# Editing a nanobody against an AIM24 family protein

The target, an AIM24 family protein from Acidobacteriota, or possibly one domain of it: MTRHENEVFENQHVVLDEGVFVNCTFKNCSLEYAGGDVYVQNCTGEGCQLVWRGAAQRTVFLLQGLGLMVAPAPPAGAQPASRVQ

The starting binder, a 125-residue nanobody: QVQLVESGGGLVQAGGSLRLSCAASGFTSGLSEMAWFRRAPGKEREFVAAIHLFLGLTYYADSVKGRFTISRDHAKNTVSLQMNSLRPEDTAVYYCAAKRVSPTVRLFSLNPDYWGQGTRVTVSA

Modelled complex:
């Protein structure tokens, strides 16, 4: 596993799989997860998004197809409907 | 469905500490994030802190950074908010909130699906 301690990730694509992240900060990052082992302790995230890959992506897709990942409707006047999940 | 029950509210003097807890029950395996919001008298509900239940990432409102800590009890579906260095302006009803797992990729979009009843916190000068 790759170890990261006390690091700041900014405007980056970070692969989470097989990683150890301790006391890290993620700012405006794309966080990729494919279903591997990952350890996260005392980390903060702002402006980040998850990018699903591999087994994780297939699992998300399956749950969506079964209606188990129904996204909530946005609050009135808050978000475009195009983000319905 | 999911039910959220807050506890730990009360009266505390400025500079003091208080720990809130939120217990989640029902279909909790379908939750991705939990958060704390608050509503002061005469004001709109505002975000306080959030935690991603799988990744453990946290996110804080600027007004509470360094003073409040959100954490998750790994053994239970319980999220806590440790509030230190409390100020009179922290007086509010504190609500636990939760968001379902969704195909939306953005973390901490702050649009929860479930809300608790709230617990009152009063910070006296």
């Amino acid at each position: 596993m790759t170890r990261h301690e006390n690091e700041v990730f900014e405007n980056q694509h970070v692969v989470l799989d097989e990683g150890v992240f301790v006391n890290c900060t993620f700012k405006n990052c794309s966080l990729e997860y494919a279903g591997g082992d990952v350890y996260v302790q005392n980390c903060t995230g702002e402006g980040c998004q998850l990018v699903w890959r591999g087994a994780a992506q297939r699992t998300v897709f399956l749950l969506q197809g079964l209606g188990l990942m129904v996204a909530p409707a946005p609050p009135a006047g808050a978000q475009p409907a195009s983000r319905v999940q | 469905q999911v039910q959220l029950v807050e506890s730990g509210g009360g009266l505390v003097q400025a500079g003091g500490s208080l720990r809130l807890s939120c217990a989640a029950s029902g279909f909790t395996s379908g939750l991705s994030e939990m958060a704390w919001f608050r509503r002061a008298p005469g004001k709109e509900r505002e975000f306080v802190a959030a935690i991603h239940l799988f990744l453990g990432l946290t996110y804080y409102a600027d007004s509470v950074k360094g003073r409040f800590t959100i954490s998750r009890d790994h053994a239970k579906n319980t999220v806590s908010l440790q509030m230190n260095s409390l100020r009179p302006e922290d007086t509010a009803v504190y609500y636990c909130a939760a968001k379902r797992v969704s195909p939306t990729v953005r973390l901490f979009s702050l649009n929860p699906d479930y809300w608790g009843q709230g617990t009152r916190v009063t910070v006296s000068a």

The site combines strands with a helical region. The binder's CDR2 loop forms backbone hydrogen bonds with target C43 and G45, while CDR3 does the same with target C48 and L50 and reaches toward Q64, M69 and V70. Numbering runs sequentially along each chain rather than following an antibody scheme.

All structures and binding effects here are computed, not measured. Each variant is compared with the parent sequence, the best design up to that point.

## F108N

Binder F108, in CDR3, rests against target G45. Does asparagine here make the binder stick better? No, predicted binding is far worse. The variant has no reliable pose to inspect. Glycine leaves the target backbone exposed, and a flat ring probably covers it better than a small polar amide.

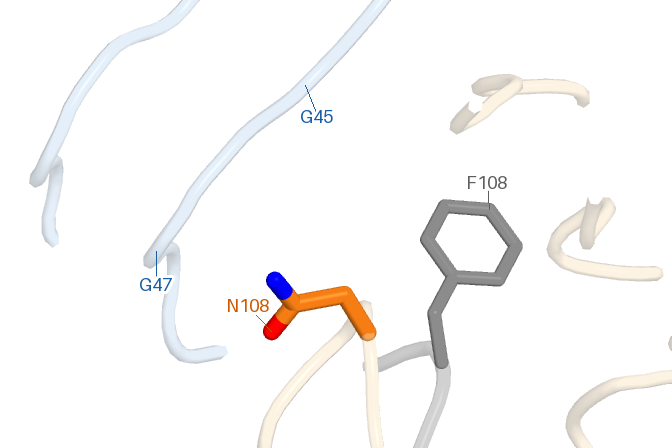
F108N near target G45 and G47, with the old side chain in gray, the new one in orange and target residues in blue. These views use one predicted model apiece and draw its polar contacts as dashes; the text counts only contacts that most of the models share.

## L55I and T58D

In CDR2, L55 touches target L16 and L50, and T58 hydrogen-bonds to the backbone of target C43 and G45. Do these edits strengthen binding? No, it is predicted to get much weaker, and no dependable pose emerges. Altered branching at 55 or a charge beside the paired backbones could be responsible.

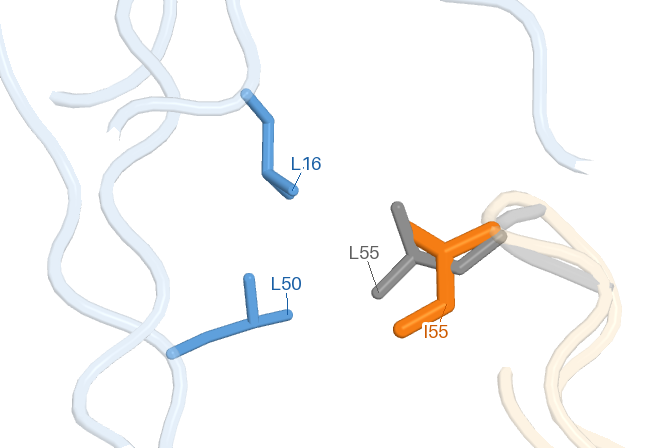
L55I with target L16 and L50, the variant laid onto the parent's pose.

## R100L and T104A

In CDR3, R100 lies against target V70, while T104 has no lasting contact. Do these edits make a weaker binder? No, computed binding is essentially unchanged, and the parent sequence stays. The pose shifts, L100 only grazes V70, A104 finds no partner, and binder L55 leaves target L50. The lost contacts seem to matter little here.

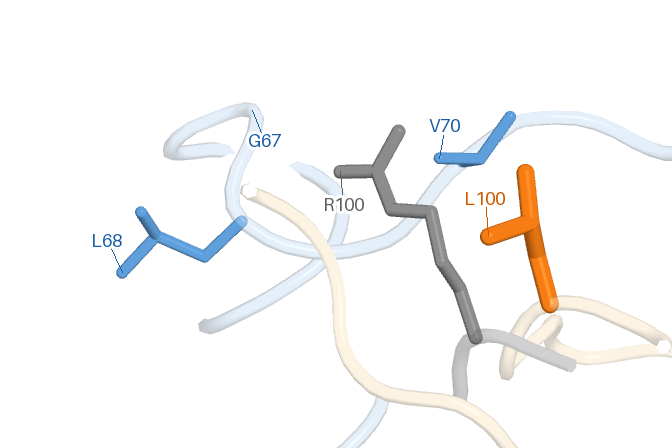
R100L with target G67, L68 and V70.

## T104N

Binder T104 makes no steady contact with the target. Does changing it alone to asparagine affect binding? It seems to: predicted binding improves, and T104N joins the parent sequence. The pose shifts, but N104 has no steady partner either, so the contacts do not explain the gain.

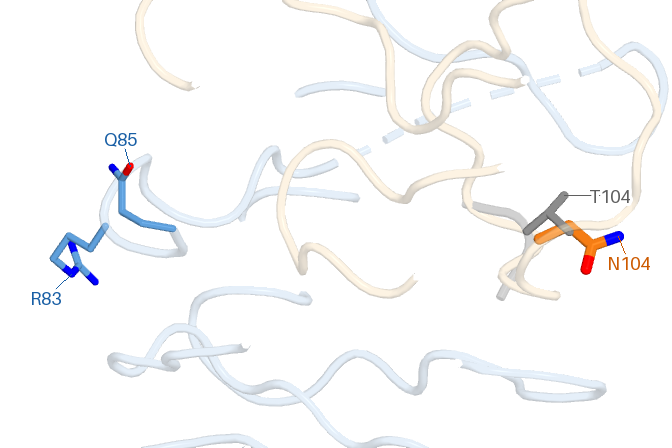
T104N with target R83 and Q85.

## L57I and V101L

L57, in CDR2, touches target F26 and C43, and V101, in CDR3, touches target M69. Might this variant bind more poorly? No, it is expected to bind better, and both edits are carried forward.

In a shifted pose, I57 keeps the old contacts and adds target T44, while L101 stays on M69. Isoleucine branches at its beta carbon, next to the backbone, which may suit strand pairing, and leucine reaches farther than valine. Either could supply the gain.

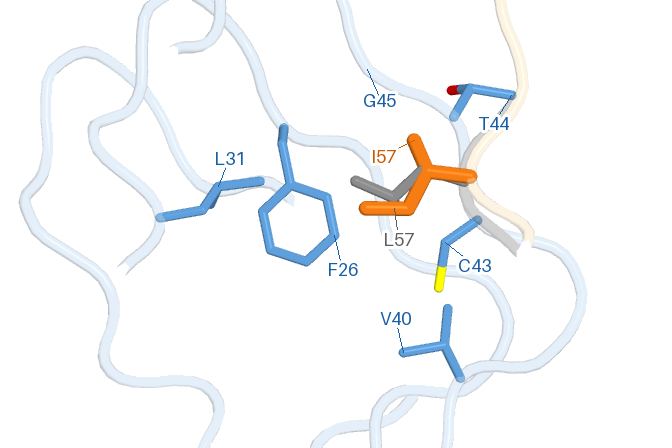
L57I with target F26, L31, V40, C43, T44 and G45.

## F54L and L101M

F54, in CDR2, leans on target Y33, and binder L101 on target M69. Do these edits tighten the binder's hold? No, modelled binding gets worse. M101 still meets M69 and binder Y59 gains target G45, but L54 loses Y33. Losing the contact between aromatic rings is a plausible cause, though methionine may contribute.

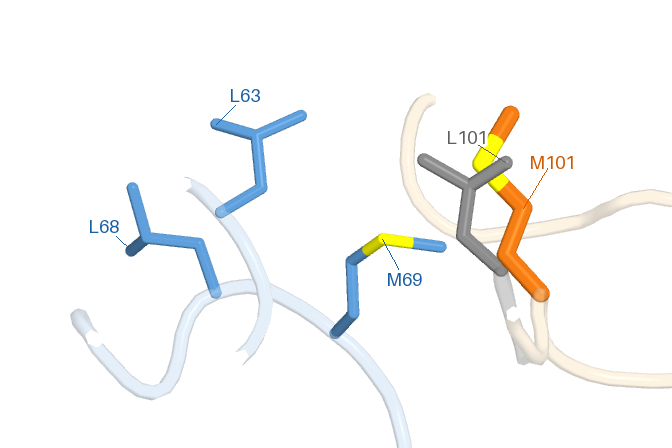
L101M with target L63, L68 and M69.

## R100D and P103E

In CDR3, R100 contacts target V70 and P103 brushes target Q64. Does making both acidic strengthen binding? No, predicted binding gets weaker.

The binder shifts, with D100 forming a salt bridge to target R83 and E103 lying against target W52 and F61. The cost of pulling a carboxylate out of water beside aromatic rings, or of losing proline's rigidity, may outweigh the salt bridge.

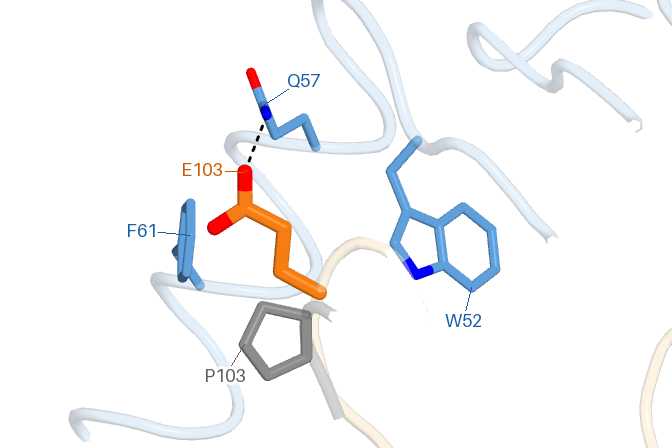
P103E with target W52, Q57 and F61, the old binder laid onto the new pose.

## H52M and L107W

H52, in CDR2, just reaches target L50. L107, in CDR3, nestles against target C48 and L50 and bonds to the C48 backbone. Do these edits make a weaker binder? Yes, a far weaker one is predicted.

M52 remains marginal. W107 keeps the backbone bond but trades L50 for target L31, and binder L55 and P103 gain target V40 and M69, respectively. Tryptophan's bulk may force this shift in pose, though H52M could share the blame.

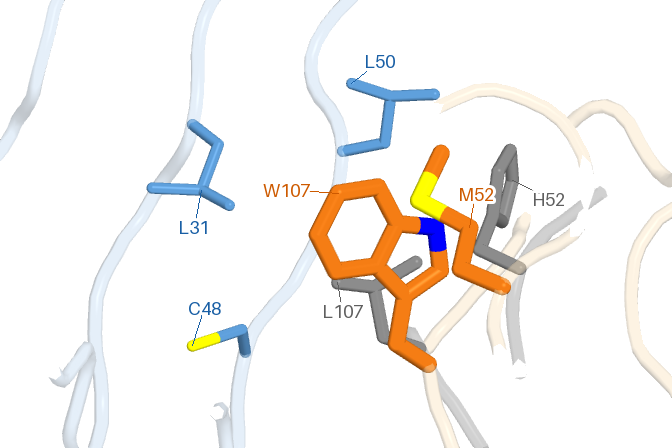
L107W and H52M with target L31, C48 and L50.

## Y59K and F108N

Y59, in CDR2, lies against target E46, and binder F108 now only skims target G45. Does this pair of edits affect binding? It seems to: computed binding weakens sharply.

The pose shifts, K59 meets E46 without a salt bridge, and N108 grazes target G45 and G47. F108N was very damaging alone in the starting design, so it probably contributes, leaving the effect of Y59K unknown.

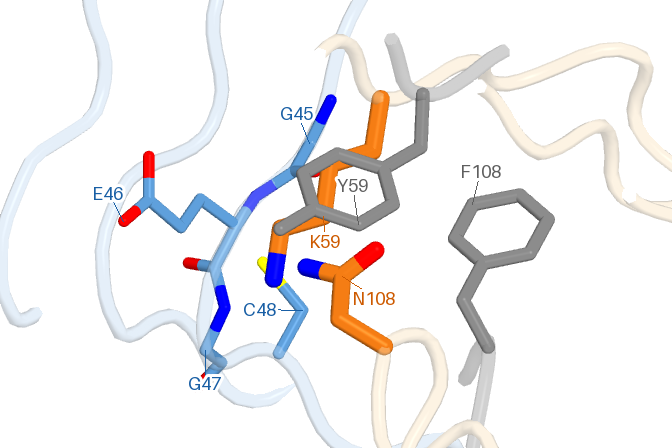
Y59K and F108N with target G45, E46, G47 and C48.

## P103T and L107F

Binder P103 lightly touches target Q64, and binder L107 sits against target C48 and L50. Might this variant bind more poorly? Yes, poorer binding is expected.

In the shifted pose, T103 contacts target V60 and Q64 and makes a backbone hydrogen bond to target W52. F107 keeps leucine's contacts and adds target L31. These additions do not explain the loss, which might reflect crowding at 107 or a looser loop without proline.

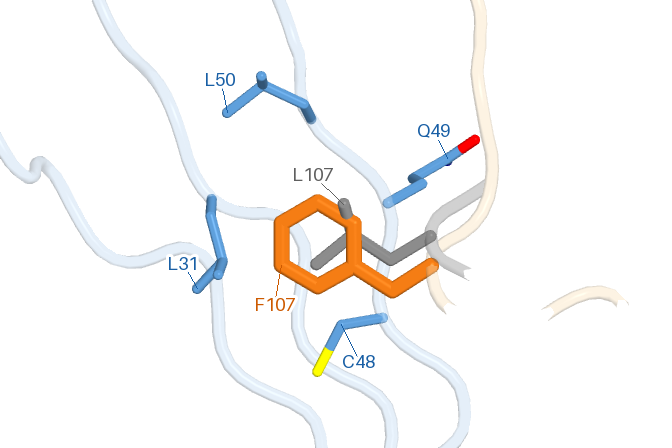
L107F with target L31, C48, Q49 and L50.

## H52F and V105S

Binder H52 hardly reaches target L50, whose backbone pairs with V105 in CDR3. Do these edits make the binder stick better? Yes, predicted binding improves, and both enter the parent sequence.

F52 settles against target L50 and W52, and S105 preserves the backbone bond. Binder L55 moves from target L16 to V40, and binder I57 loses target F26. Binder F108 closes on target G45, and binder R100 bonds to the backbone of target G67. A nonpolar ring plausibly suits the L50 and W52 patch better than histidine, but serine may also help.

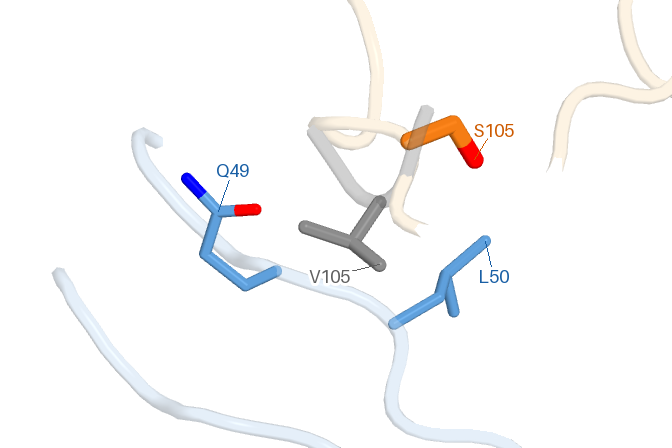
V105S with target Q49 and L50.

## F54S and R106S

Binder F54 rests on target Y33, while R106, in CDR3, brushes target C48 and Q49. Does serine at both positions strengthen binding? No, modelled binding gets much weaker.

The pose shifts, S54 loses Y33, S106 stays peripheral, and binder R100 gives up its bond to target G67. As with F54L, the missing ring is a suspect, though neither edit at 54 is tested alone.

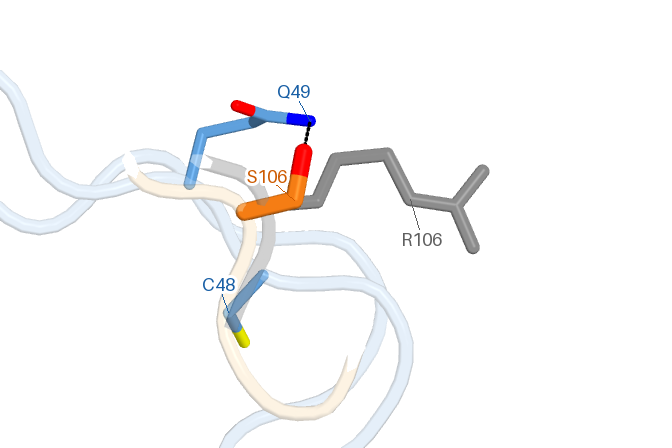
R106S with target C48 and Q49, the old binder laid onto the new pose.

## G30Y and L101A

G30, in CDR1, has no steady partner, and binder L101 now skims target W52, V60 and L63. Do these edits weaken the binder? No, predicted binding is about the same, and neither is kept.

As the binder shifts, Y30 reaches target L68, and A101 touches target M69 and pairs with the V70 backbone. Binder R100 loses its G67 bond. Gains and losses may roughly cancel.

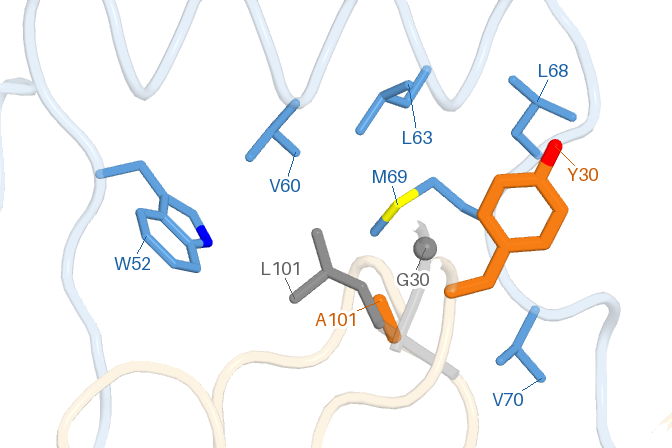
L101A and G30Y with target W52, V60, L63, L68, M69 and V70.

## R100L and L107Y

Binder R100 bonds to target G67, and binder L107 holds target C48 and L50. Do these edits affect binding? They seem to: predicted binding falls steeply.

L100 meets target V70, and Y107 lies against target L31 and L50. The shifted binder gains CDR1 contacts with target L68 and A71, but loses its backbone bonds to C48 and L50 and its F108 contact with G45. Since R100L appeared in a neutral variant, tyrosine disrupting the strand pairing is the likelier cause.

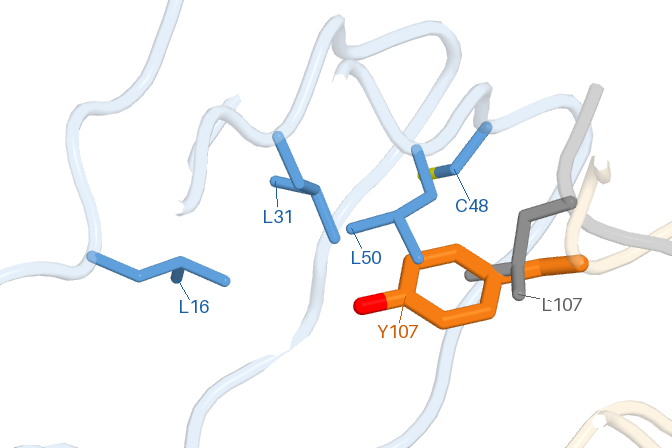
L107Y with target L16, L31, C48 and L50, the old binder laid onto the new pose.

## T58V and L101I

Binder T58 pairs with the backbone of target C43 and G45, and its hydroxyl also bonds to C43. Binder L101 only grazes target W52, V60 and L63. Might this variant bind more poorly? No, better binding is expected, and both edits are kept.

The pose shifts and binder R100 loses its G67 bond. V58 retains the backbone pairing and touches target T44, while I101 sits firmly against V60 and L63. Closer nonpolar contact at either position may more than repay the lost hydrogen bonds.

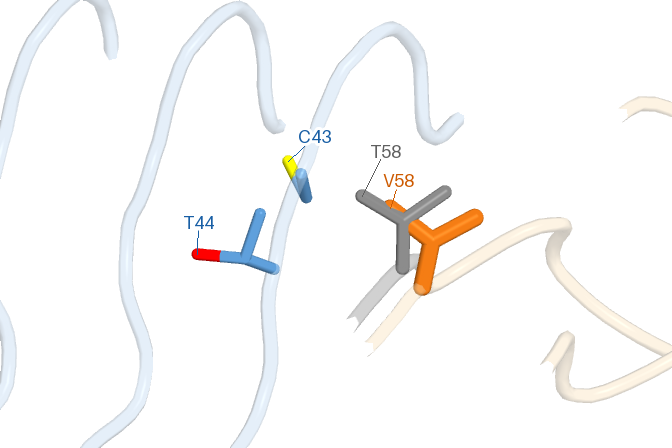
T58V with target C43 and T44.

## I57L and I101V

Binder I57 touches target C43 and T44, and binder I101 touches target V60 and L63. Does restoring the starting residues make the binder stick better? No, computed binding is far worse.

In the shifted pose, L57 trades T44 for target F26, and V101 leaves the helix residues for target M69. This mirrors the earlier gain at these positions, suggesting that branching at 57, reach at 101, or both matter.

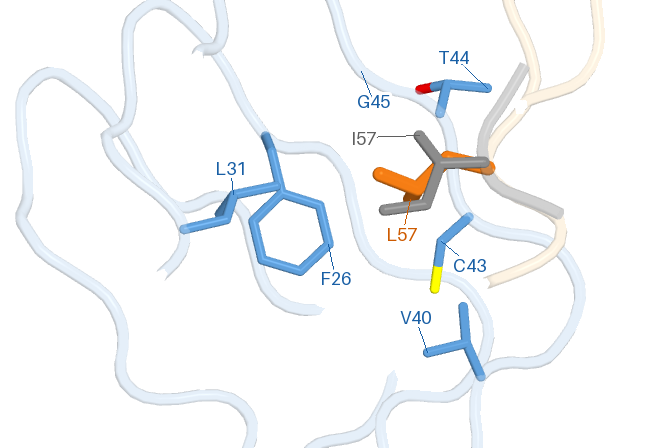
I57L with target F26, L31, V40, C43, T44 and G45.

## L55I and L107V

Binder L55 contacts target V40, and binder L107 contacts target C48 and L50. Does beta branching at these positions strengthen binding? No, predicted binding is much weaker, with no trustworthy pose. Both variants containing L55I end this way, which casts suspicion on it, but valine may also be too short at 107.

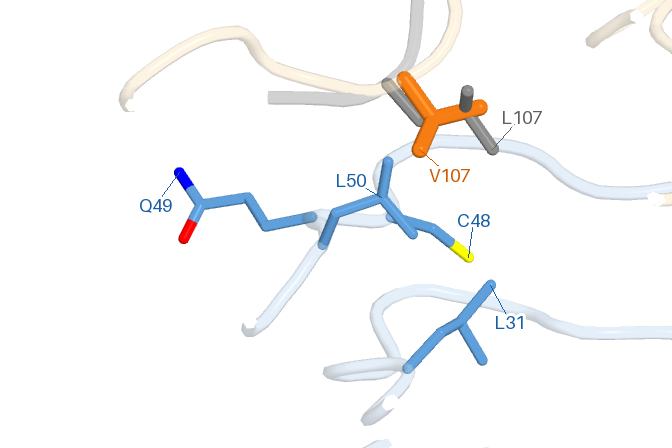
L107V with target L31, C48, Q49 and L50.

## The edits together

The best design overall carries H52F, L57I, T58V, V101I, T104N and V105S. It is predicted to bind far better than the starting design, through a confidently modelled interface.

Its sequence: QVQLVESGGGLVQAGGSLRLSCAASGFTSGLSEMAWFRRAPGKEREFVAAIFLFLGIVYYADSVKGRFTISRDHAKNTVSLQMNSLRPEDTAVYYCAAKRISPNSRLFSLNPDYWGQGTRVTVSA

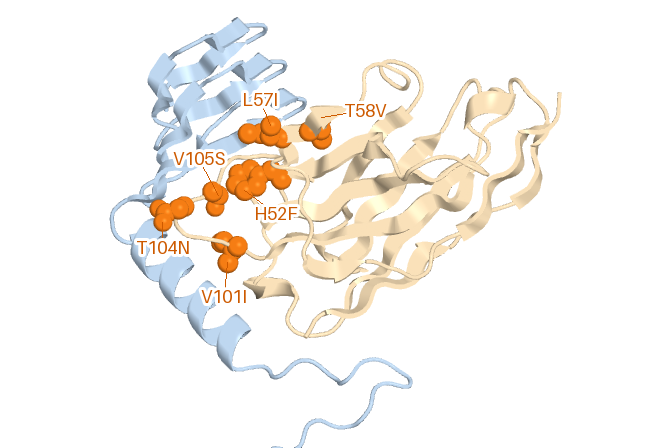
The final complex, with the target in pale blue, the binder in pale orange and side chains that differ from the start as orange spheres.

## What this target wants from a binder

The predictions favor backbone pairing surrounded by well-fitted hydrophobic side chains. Binder 58 pairs with target C43 and G45, and binder 105 and 107 with target L50 and C48. The favored design has beta-branched I57 and V58 beside target T44, and a small serine suffices at 105. Against the target's helical region, it places I101 on V60 and L63, P103 on V60, F61 and Q64, and F27 on L66 and G67. Asparagine is favored at binder 104, for no evident structural reason.

The predictions also favor aromatic rings at binder 52, 54 and 108, facing target L50 and W52, Y33, and G45, respectively. Leucine is the safest choice at binder 55 and 107, where every replacement appears in a poorer variant.

They argue against asparagine at 108, removing the ring at 54, and acidic residues at 58 or 103. Most of these lessons come from paired edits, so individual attributions remain tentative, and added contacts alone are no guarantee of better predicted binding.